An antibody against this site on the CARD domain-containing protein from Biomphalaria had to cover exposed phenylalanines while accommodating the charged, mostly acidic side chains around them on a largely helical surface.

Target sequence: MSGDTKTVEMDKKPKDVMKVSSHSLLECFNLEKRKSLLLQMINSINDCEIEDLIDKLFEKKVIEFHQMFTIKDGIIKKNVSDLIQGIKSESDTLLKALIEVLNEIENGQIVEEILDKNK

Starting Fv: VH: QVQLVQSGAEVKKPGSSVKVSCKASGYHILAYNIHWVRQAPGQGLEWMGVILPRTGITDYNQRFKGRVTITADESTSTAYMELSSLRSEDTAVYYCARDSLSGPFFRYWGQGTLVTVSS VL: DIVMTQTPLSLSVTPGQPASISCRSSRSLLSEYGENLLHWYLQKPGQSPQLLIYKASERNIGVPDRFSGSGSGTDFTLKISRVEAEDVGVYYCSQTLELPFTFGQGTKLEIK

Structure prediction before any mutation:
Amino acid sequence: MSGDTKTVEMDKKPKDVMKVSSHSLLECFNLEKRKSLLLQMINSINDCEIEDLIDKLFEKKVIEFHQMFTIKDGIIKKNVSDLIQGIKSESDTLLKALIEVLNEIENGQIVEEILDKNK
Amino acid sequence: QVQLVQSGAEVKKPGSSVKVSCKASGYHILAYNIHWVRQAPGQGLEWMGVILPRTGITDYNQRFKGRVTITADESTSTAYMELSSLRSEDTAVYYCARDSLSGPFFRYWGQGTLVTVSS
Amino acid sequence: DIVMTQTPLSLSVTPGQPASISCRSSRSLLSEYGENLLHWYLQKPGQSPQLLIYKASERNIGVPDRFSGSGSGTDFTLKISRVEAEDVGVYYCSQTLELPFTFGQGTKLEIK
């Protein structure tokens, strides 16, 4: 991508190109845009799926055991949104883990739907 | 009323394994995490690990170096702890304990299971 | 691992008199949510542990108000304002800020 930041074409890409997927395209956005997309994904999934997401973040060691209780208490979607808003750098392991876990939900359907809506 | 009822005392030889059961009643086993804590004779309490029963995610105290396996069976409302490669130092009372929705502290305990490892 | 240190390890108290148990942690137990993740348990002779105090100062349901917990960060205290015969046993503090969870070595309380 040297000298040209707009060479990626999203429409009608063959699957065997291997370089571009909806998951990989999500990581092409800047931090602020990625956080915005993550917030939309959180609002699109049900509470059972959000609770599973929190368990998986703990499994990946990006949150502590005690944090699960606070995050799951009260309005879980708001608490998860606050967690996302608190990410300060693109190298944060929580950011990577969120993308990975959300891409596992419904075989990546949520990620694909949100990226499509934000074109 | 919440109850945790454990399997009976066991006498084991060094090098063998033990599997202790913890039957939960008075609540839905998927709603809370189950922890295992042991106590050697005349000694203090040692946390062994936890299972998040809805997802099956576990975390273990590394002092046991992969000798501990914790499982749960929703259909029987029973959690299990298996300790392998037993040594005489593993002689202890083993407790299951349930945490709380408001935090990771043990509001309910099983009656304990004495495991004796004799050479 | 967070090391939990209790003092004293043994305590002999005349009925009706106060008792105080100290618990110190090797790291602050104050969470990013402003809660002290320090809990107290009593193990009566021949019984399983039972929860007395959670989050440093909150009494568990059914625990008499003569039991109180205080402290923050690394220094915590359990107080019994008037010791009774049923209070005999071993008291443990416990931290749940991070895994593995750890316990103090215990304080044995006896009536003299």
């Amino acid at each position: 991508m040297s000298g040209d930041t707009k060479t990626v074409e999203m429409d009608k890409k063959p699957k065997d190109v291997m370089k571009v997927s909806s998951h990989s395209l999500l990581e092409c956005f800047n931090l602020e845009k990625r956080k915005s997309l993550l917030l939309q994904m959180i609002n699109s999934i049900n509470d059972c799926e959000i609770e599973d997401l929190i368990d998986k973040l703990f499994e990946k060691k990006v949150i502590e055991f005690h944090q699960m209780f606070t995050i799951k208490d009260g309005i879980i979607k708001k608490n998860v949104s606050d967690l996302i808003q608190g990410i300060k750098s693109e190298s944060d392991t929580l950011l990577k883990a969120l993308i990975e876990v959300l891409n596992e939900i419904e075989n990546g359907q949520i990620v694909e739907e949100i990226l499509d809506k934000n074109k | 009323q919440v109850q945790l009822v454990q399997s009976g005392a066991e006498v084991k030889k060094p090098g063998s394994s033990v599997k202790v059961s913890c039957k939960a009643s008075g609540y839905h086993i998927l709603a809370y995490n189950i922890h295992w804590v042991r106590q050697a004779p005349g000694q203090g309490l040692e946390w062994m690990g936890v299972i998040l029963p809805r997802t099956g995610i576990t975390d273990y105290n590394q002092r046991f170096k992969g000798r501990v396996t914790i499982t749960a069976d929703e259909s029987t409302s029973t959690a299990y702890m298996e300790l392998s490669s037993l040594r005489s130092e593993d002689t202890a009372v083993y407790y299951c304990a349930r945490d709380s929705l408001s935090g990771p502290f043990f509001r309910y305990w099983g009656q304990g299971t004495l495991v004796t490892v004799s050479s | 691992d967070i090391v939990m240190t209790q003092t004293p390890l043994s305590l002999s108290v005349t009925p009706g008199q106060p008792a105080s148990i100290s618990c110190r942690s090797s790291r602050s137990l104050l969470s990013e949510y402003g809660e002290n993740l320090l809990h107290w348990y009593l193990q009566k002779p021949g019984q399983s542990p039972q929860l007395l105090i959670y989050k440093a100062s909150e009494r568990n349901i059914g625990v008499p108000d003569r039991f109180s917990g205080s402290g923050s960060g690394t220094d915590f205290t359990l107080k019994i304002s008037r010791v009774e015969a049923e209070d005999v046993g071993v008291y443990y503090c416990s931290q749940t800020l991070e895994l593995p969870f750890t316990f103090g070595q215990g304080t044995k309380l006896e009536i003299k």

None of these antibodies was made or assayed, so all structures and binding effects are predictions. Residues are numbered sequentially along each chain, without an antibody numbering scheme. Each mutant was built from the best design so far and compared with it, and only improvements were carried forward.

Heavy-chain D59A removed a CDR-H2 aspartate that lay against target F58 and formed a salt bridge with target K61. The mutation was predicted to be neutral. Alanine still touched F58, and the lost salt bridge was apparently worth little.

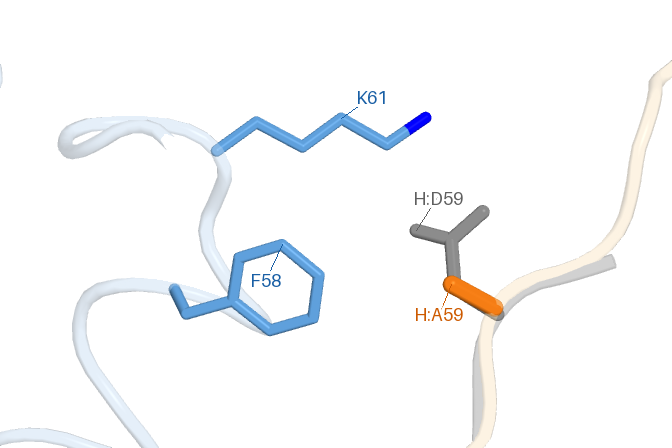
Heavy-chain D59A near target F58 and K61, with the old side chain gray, the new one orange and target residues blue. Only one of the repeated predictions is pictured each time, with dashes for its possible hydrogen bonds; only those that persist from model to model count as bonds in the text.

Heavy-chain L52F enlarged a CDR-H2 leucine nestled among target D55, F58, F65 and M68. The modelled interaction got weaker. The mutant could not be placed reliably, so its contacts were unknown, but the ring may have been too bulky for this space.

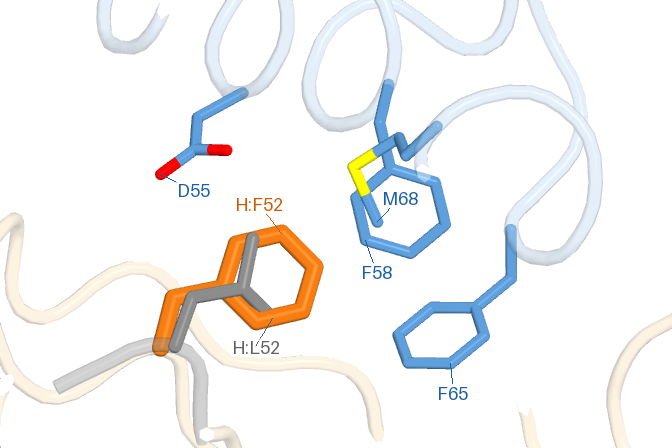
Heavy-chain L52F, superimposed on the earlier design's pose, with target D55, F58, F65 and M68.

Heavy-chain D59L put leucine in place of the aspartate contacting target F58 and K61. This was predicted to diminish binding, and no trustworthy arrangement of the complex emerged. Since alanine had been tolerated, leucine's greasy bulk was a likelier cause than the missing charge.

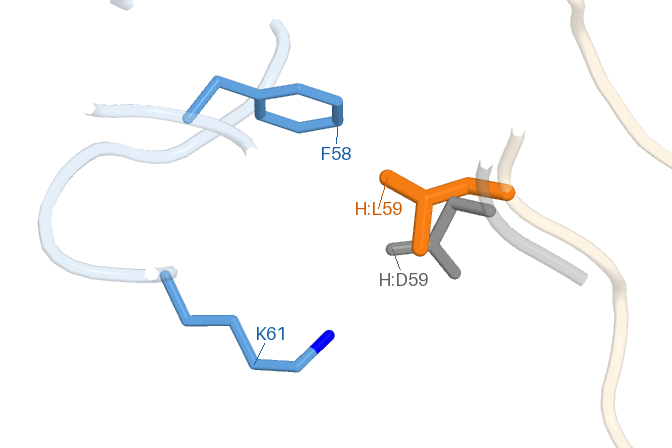
Heavy-chain D59L with target F58 and K61.

Light-chain E32P replaced a CDR-L1 glutamate that hydrogen-bonded to target H66 and Q67 and rested against the latter. Predicted binding stayed about the same. Proline only grazed H66, suggesting that those hydrogen bonds had contributed little net strength.

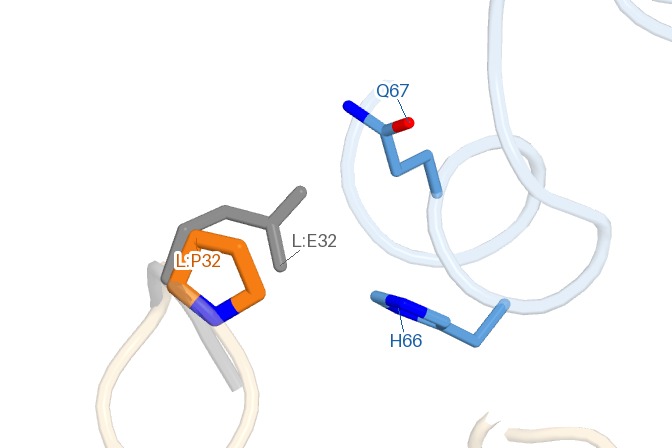
Light-chain E32P with target H66 and Q67.

Heavy-chain N33G deleted a CDR-H1 side chain that leaned on target F65. The mutant was expected to be a weaker binder, and its position on the target was uncertain. Glycine may have cost packing or made the loop too flexible.

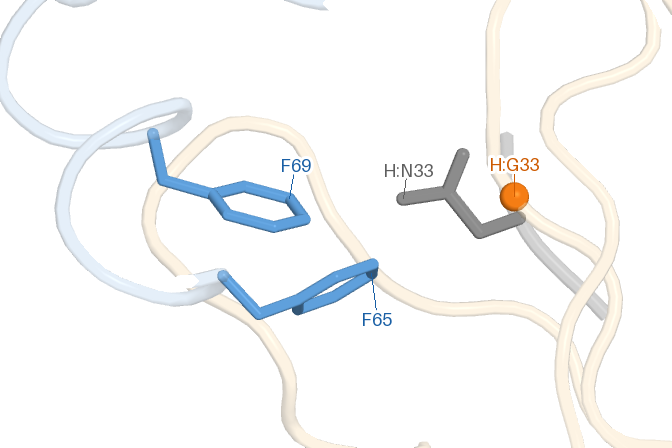
Heavy-chain N33G with target F65 and F69.

Light-chain E98H changed a CDR-L3 glutamate that only brushed target E64. The mutation was predicted to boost binding and was kept. Histidine hydrogen-bonded to E64, although heavy-chain R54 lost its salt bridge to target E51. Replacing an acid near another acid with a hydrogen-bond donor probably accounted for the gain.

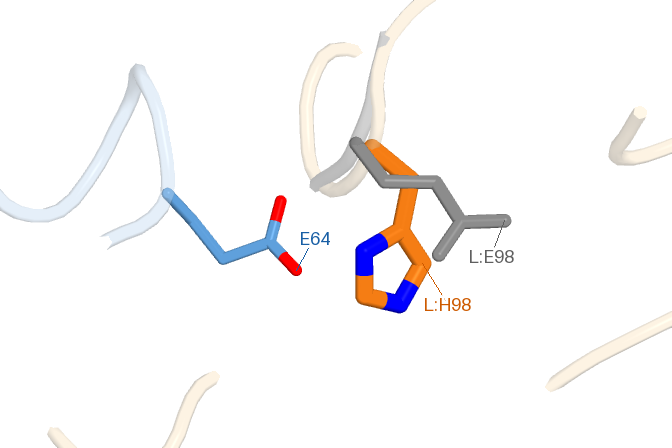
Light-chain E98H with target E64.

Heavy-chain D99A shortened a CDR-H3 aspartate that sat against target F69. The modelled interaction was essentially unchanged, so aspartate stayed. Alanine scarcely reached F69 and heavy-chain L52 lost contact with target F65, while light-chain E32 settled against target H66. These shifts may have been minor or offset one another.

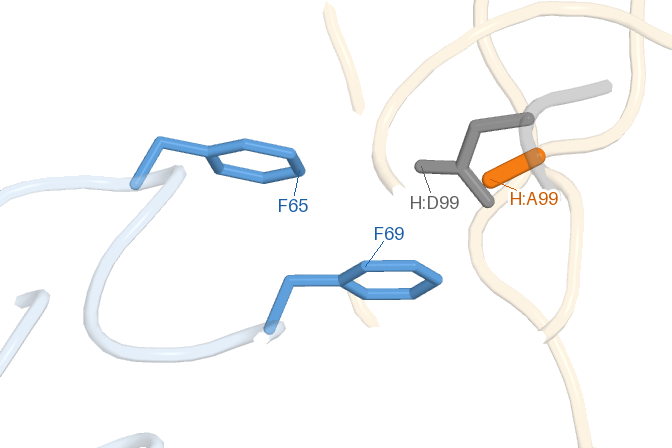
Heavy-chain D99A with target F65 and F69.

Heavy-chain S100N altered a CDR-H3 serine in marginal contact with target F69. It was predicted to be beneficial and joined light-chain E98H in the best design so far. Asparagine touched F69 just as lightly, so the contacts did not explain the gain.

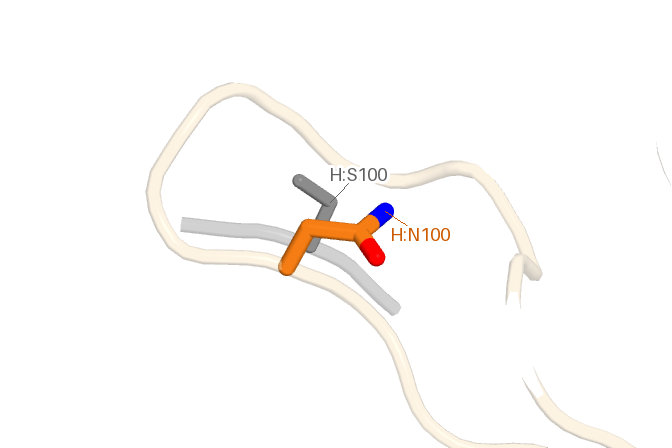
Heavy-chain S100N, with no target residue close enough to be drawn.

Heavy-chain T55N replaced a CDR-H2 threonine that fitted against target D52 and D55 and hydrogen-bonded to D55. The modelled interaction became weaker. Asparagine kept the hydrogen bond but lost the packing, which suggested that threonine's shape mattered. Heavy-chain L52 also parted from target F58, while heavy-chain R54 left target C48, paired with target D55 and approached the like-charged target K72.

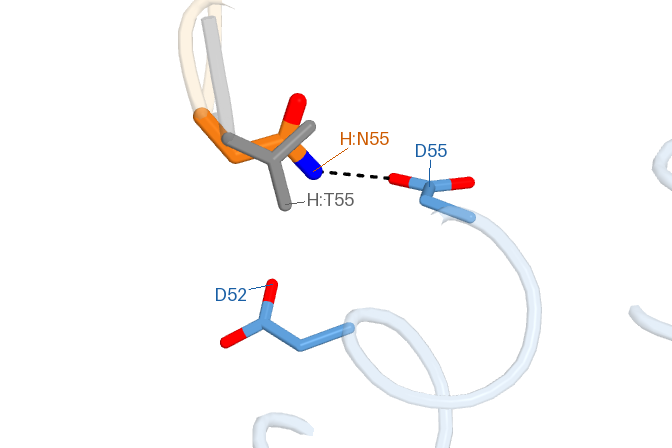
Heavy-chain T55N with target D52 and D55.

Light-chain H98E restored the original glutamate where histidine had hydrogen-bonded to target E64. This was predicted to diminish binding sharply. The hydrogen bond gave way to neighbouring negative charges, supporting the idea that repulsion had burdened the starting design.

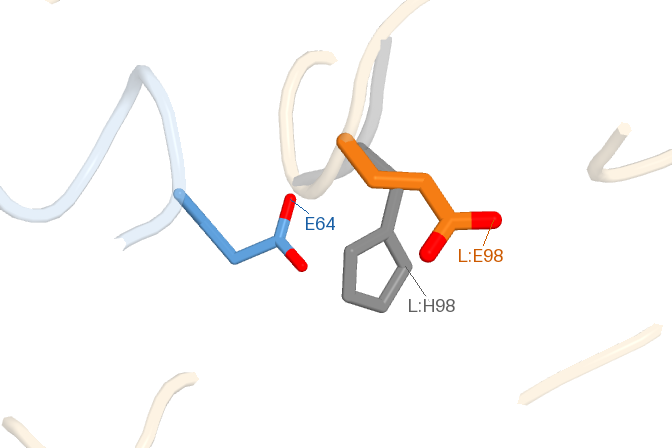
Light-chain H98E with target E64, the earlier binder superimposed on the new pose.

Light-chain L99V trimmed a CDR-L3 leucine that lay against both target F58 and F65. The mutant was expected to be a much weaker binder. Valine reached only F58, while heavy-chain I57 lost contact with target F58 and heavy-chain R54 with target C48. The shorter side chain was probably unable to span the aromatic patch.

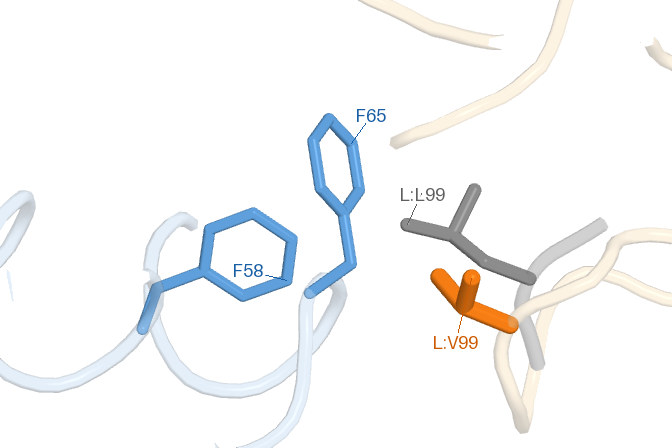
Light-chain L99V with target F58 and F65.

Heavy-chain T55H introduced a ring in place of the threonine that touched target D52 and hydrogen-bonded to target D55. It was predicted to be strongly deleterious. Histidine touched and hydrogen-bonded to D52 but gave up D55. Contacts also disappeared between heavy-chain R54 and target C48, heavy-chain I57 and target K56, and light-chain Y33 and target H66. As with asparagine, a hydrogen bond seemed insufficient without threonine's compact fit.

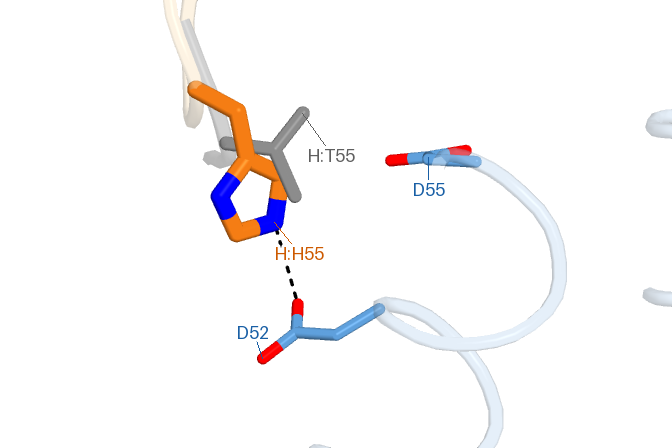
Heavy-chain T55H with target D52 and D55.

Light-chain H98R exchanged the histidine hydrogen-bonded to target E64 for arginine. The modelled interaction got far weaker, even though arginine lay against E64 and formed a salt bridge with it. Heavy-chain R54 again moved from target C48 toward target D55 and K72. Opposite charge was evidently not enough, and histidine's size and geometry may have suited the position better.

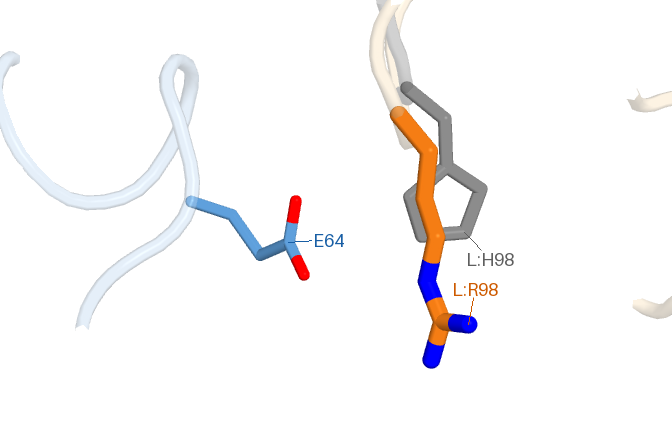
Light-chain H98R with target E64.

Heavy-chain L101K put a charge on a CDR-H3 position whose leucine only skimmed target F69. The modelled interaction got stronger, and the mutation was carried forward. Lysine was equally peripheral, so no new contact explained the result. It may have suited a solvent-facing position or the site's overall negative charge.

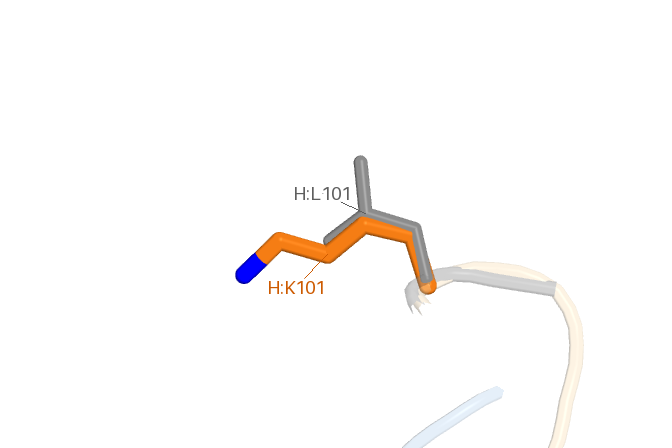
Heavy-chain L101K, with no target residue near enough to be shown.

Light-chain L97H changed a CDR-L3 leucine that rested on target H66 and hydrogen-bonded to it through the backbone. The mutation was predicted to be neutral and was not kept. Histidine preserved both interactions, perhaps because a backbone bond depends little on the side chain. Light-chain E32 lost its hydrogen bond to target H66 and its packing against target Q67, and heavy-chain L52 drew away from target F58, without evident net cost.

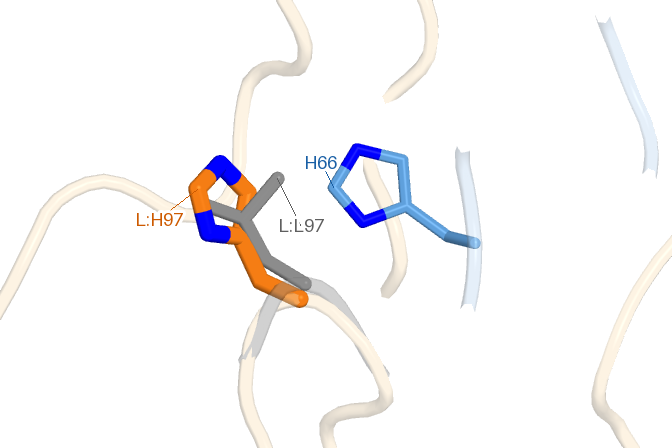
Light-chain L97H with target H66.

Light-chain L99Y enlarged the leucine spanning target F58 and F65. This was predicted to diminish binding greatly. Tyrosine still touched both rings, but light-chain H98 lost its hydrogen bond to target E64. Together with the valine result, this suggested a narrow size requirement: enough reach to cover both rings without disturbing the neighbouring histidine.

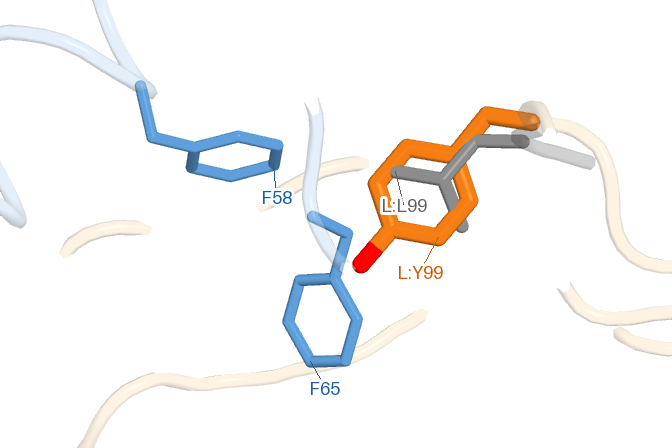
Light-chain L99Y with target F58 and F65.

The best design overall combined light-chain E98H with heavy-chain S100N and L101K. It was expected to be a much stronger binder than the starting Fv, and its interface was modelled with confidence.

Final Fv: VH: QVQLVQSGAEVKKPGSSVKVSCKASGYHILAYNIHWVRQAPGQGLEWMGVILPRTGITDYNQRFKGRVTITADESTSTAYMELSSLRSEDTAVYYCARDNKSGPFFRYWGQGTLVTVSS VL: DIVMTQTPLSLSVTPGQPASISCRSSRSLLSEYGENLLHWYLQKPGQSPQLLIYKASERNIGVPDRFSGSGSGTDFTLKISRVEAEDVGVYYCSQTLHLPFTFGQGTKLEIK

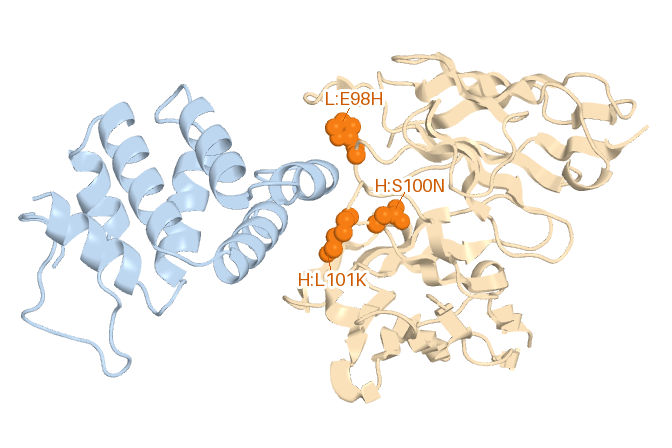
The whole final complex, with the target pale blue, the binder pale orange and the side chains that differ from the start as orange spheres.

The predictions favored a closely fitted, mostly hydrophobic cover for the target's phenylalanines. Light-chain L99 spanned target F58 and F65. Heavy-chain L52 and I57 added to the cover on F58, while heavy-chain H35, V50 and P104 and light-chain F101 surrounded F65, although of these only L52 was varied. At the acidic rim, the preferred partners were modestly sized hydrogen-bonding residues: threonine at heavy-chain 55 for target D55, and histidine at light-chain 98 for target E64. Asparagine and lysine were favored at heavy-chain 100 and 101, for reasons the contacts left open.

The same predictions argued against glutamate or arginine at light-chain 98, valine or tyrosine at light-chain 99, larger residues at heavy-chain 52 and 55, leucine at heavy-chain 59 and glycine at heavy-chain 33. Alanine was tolerated at heavy-chain 59 and 99, as were proline at light-chain 32 and histidine at light-chain 97. On this surface, side-chain fit appeared a better guide to predicted binding than the presence of a salt bridge.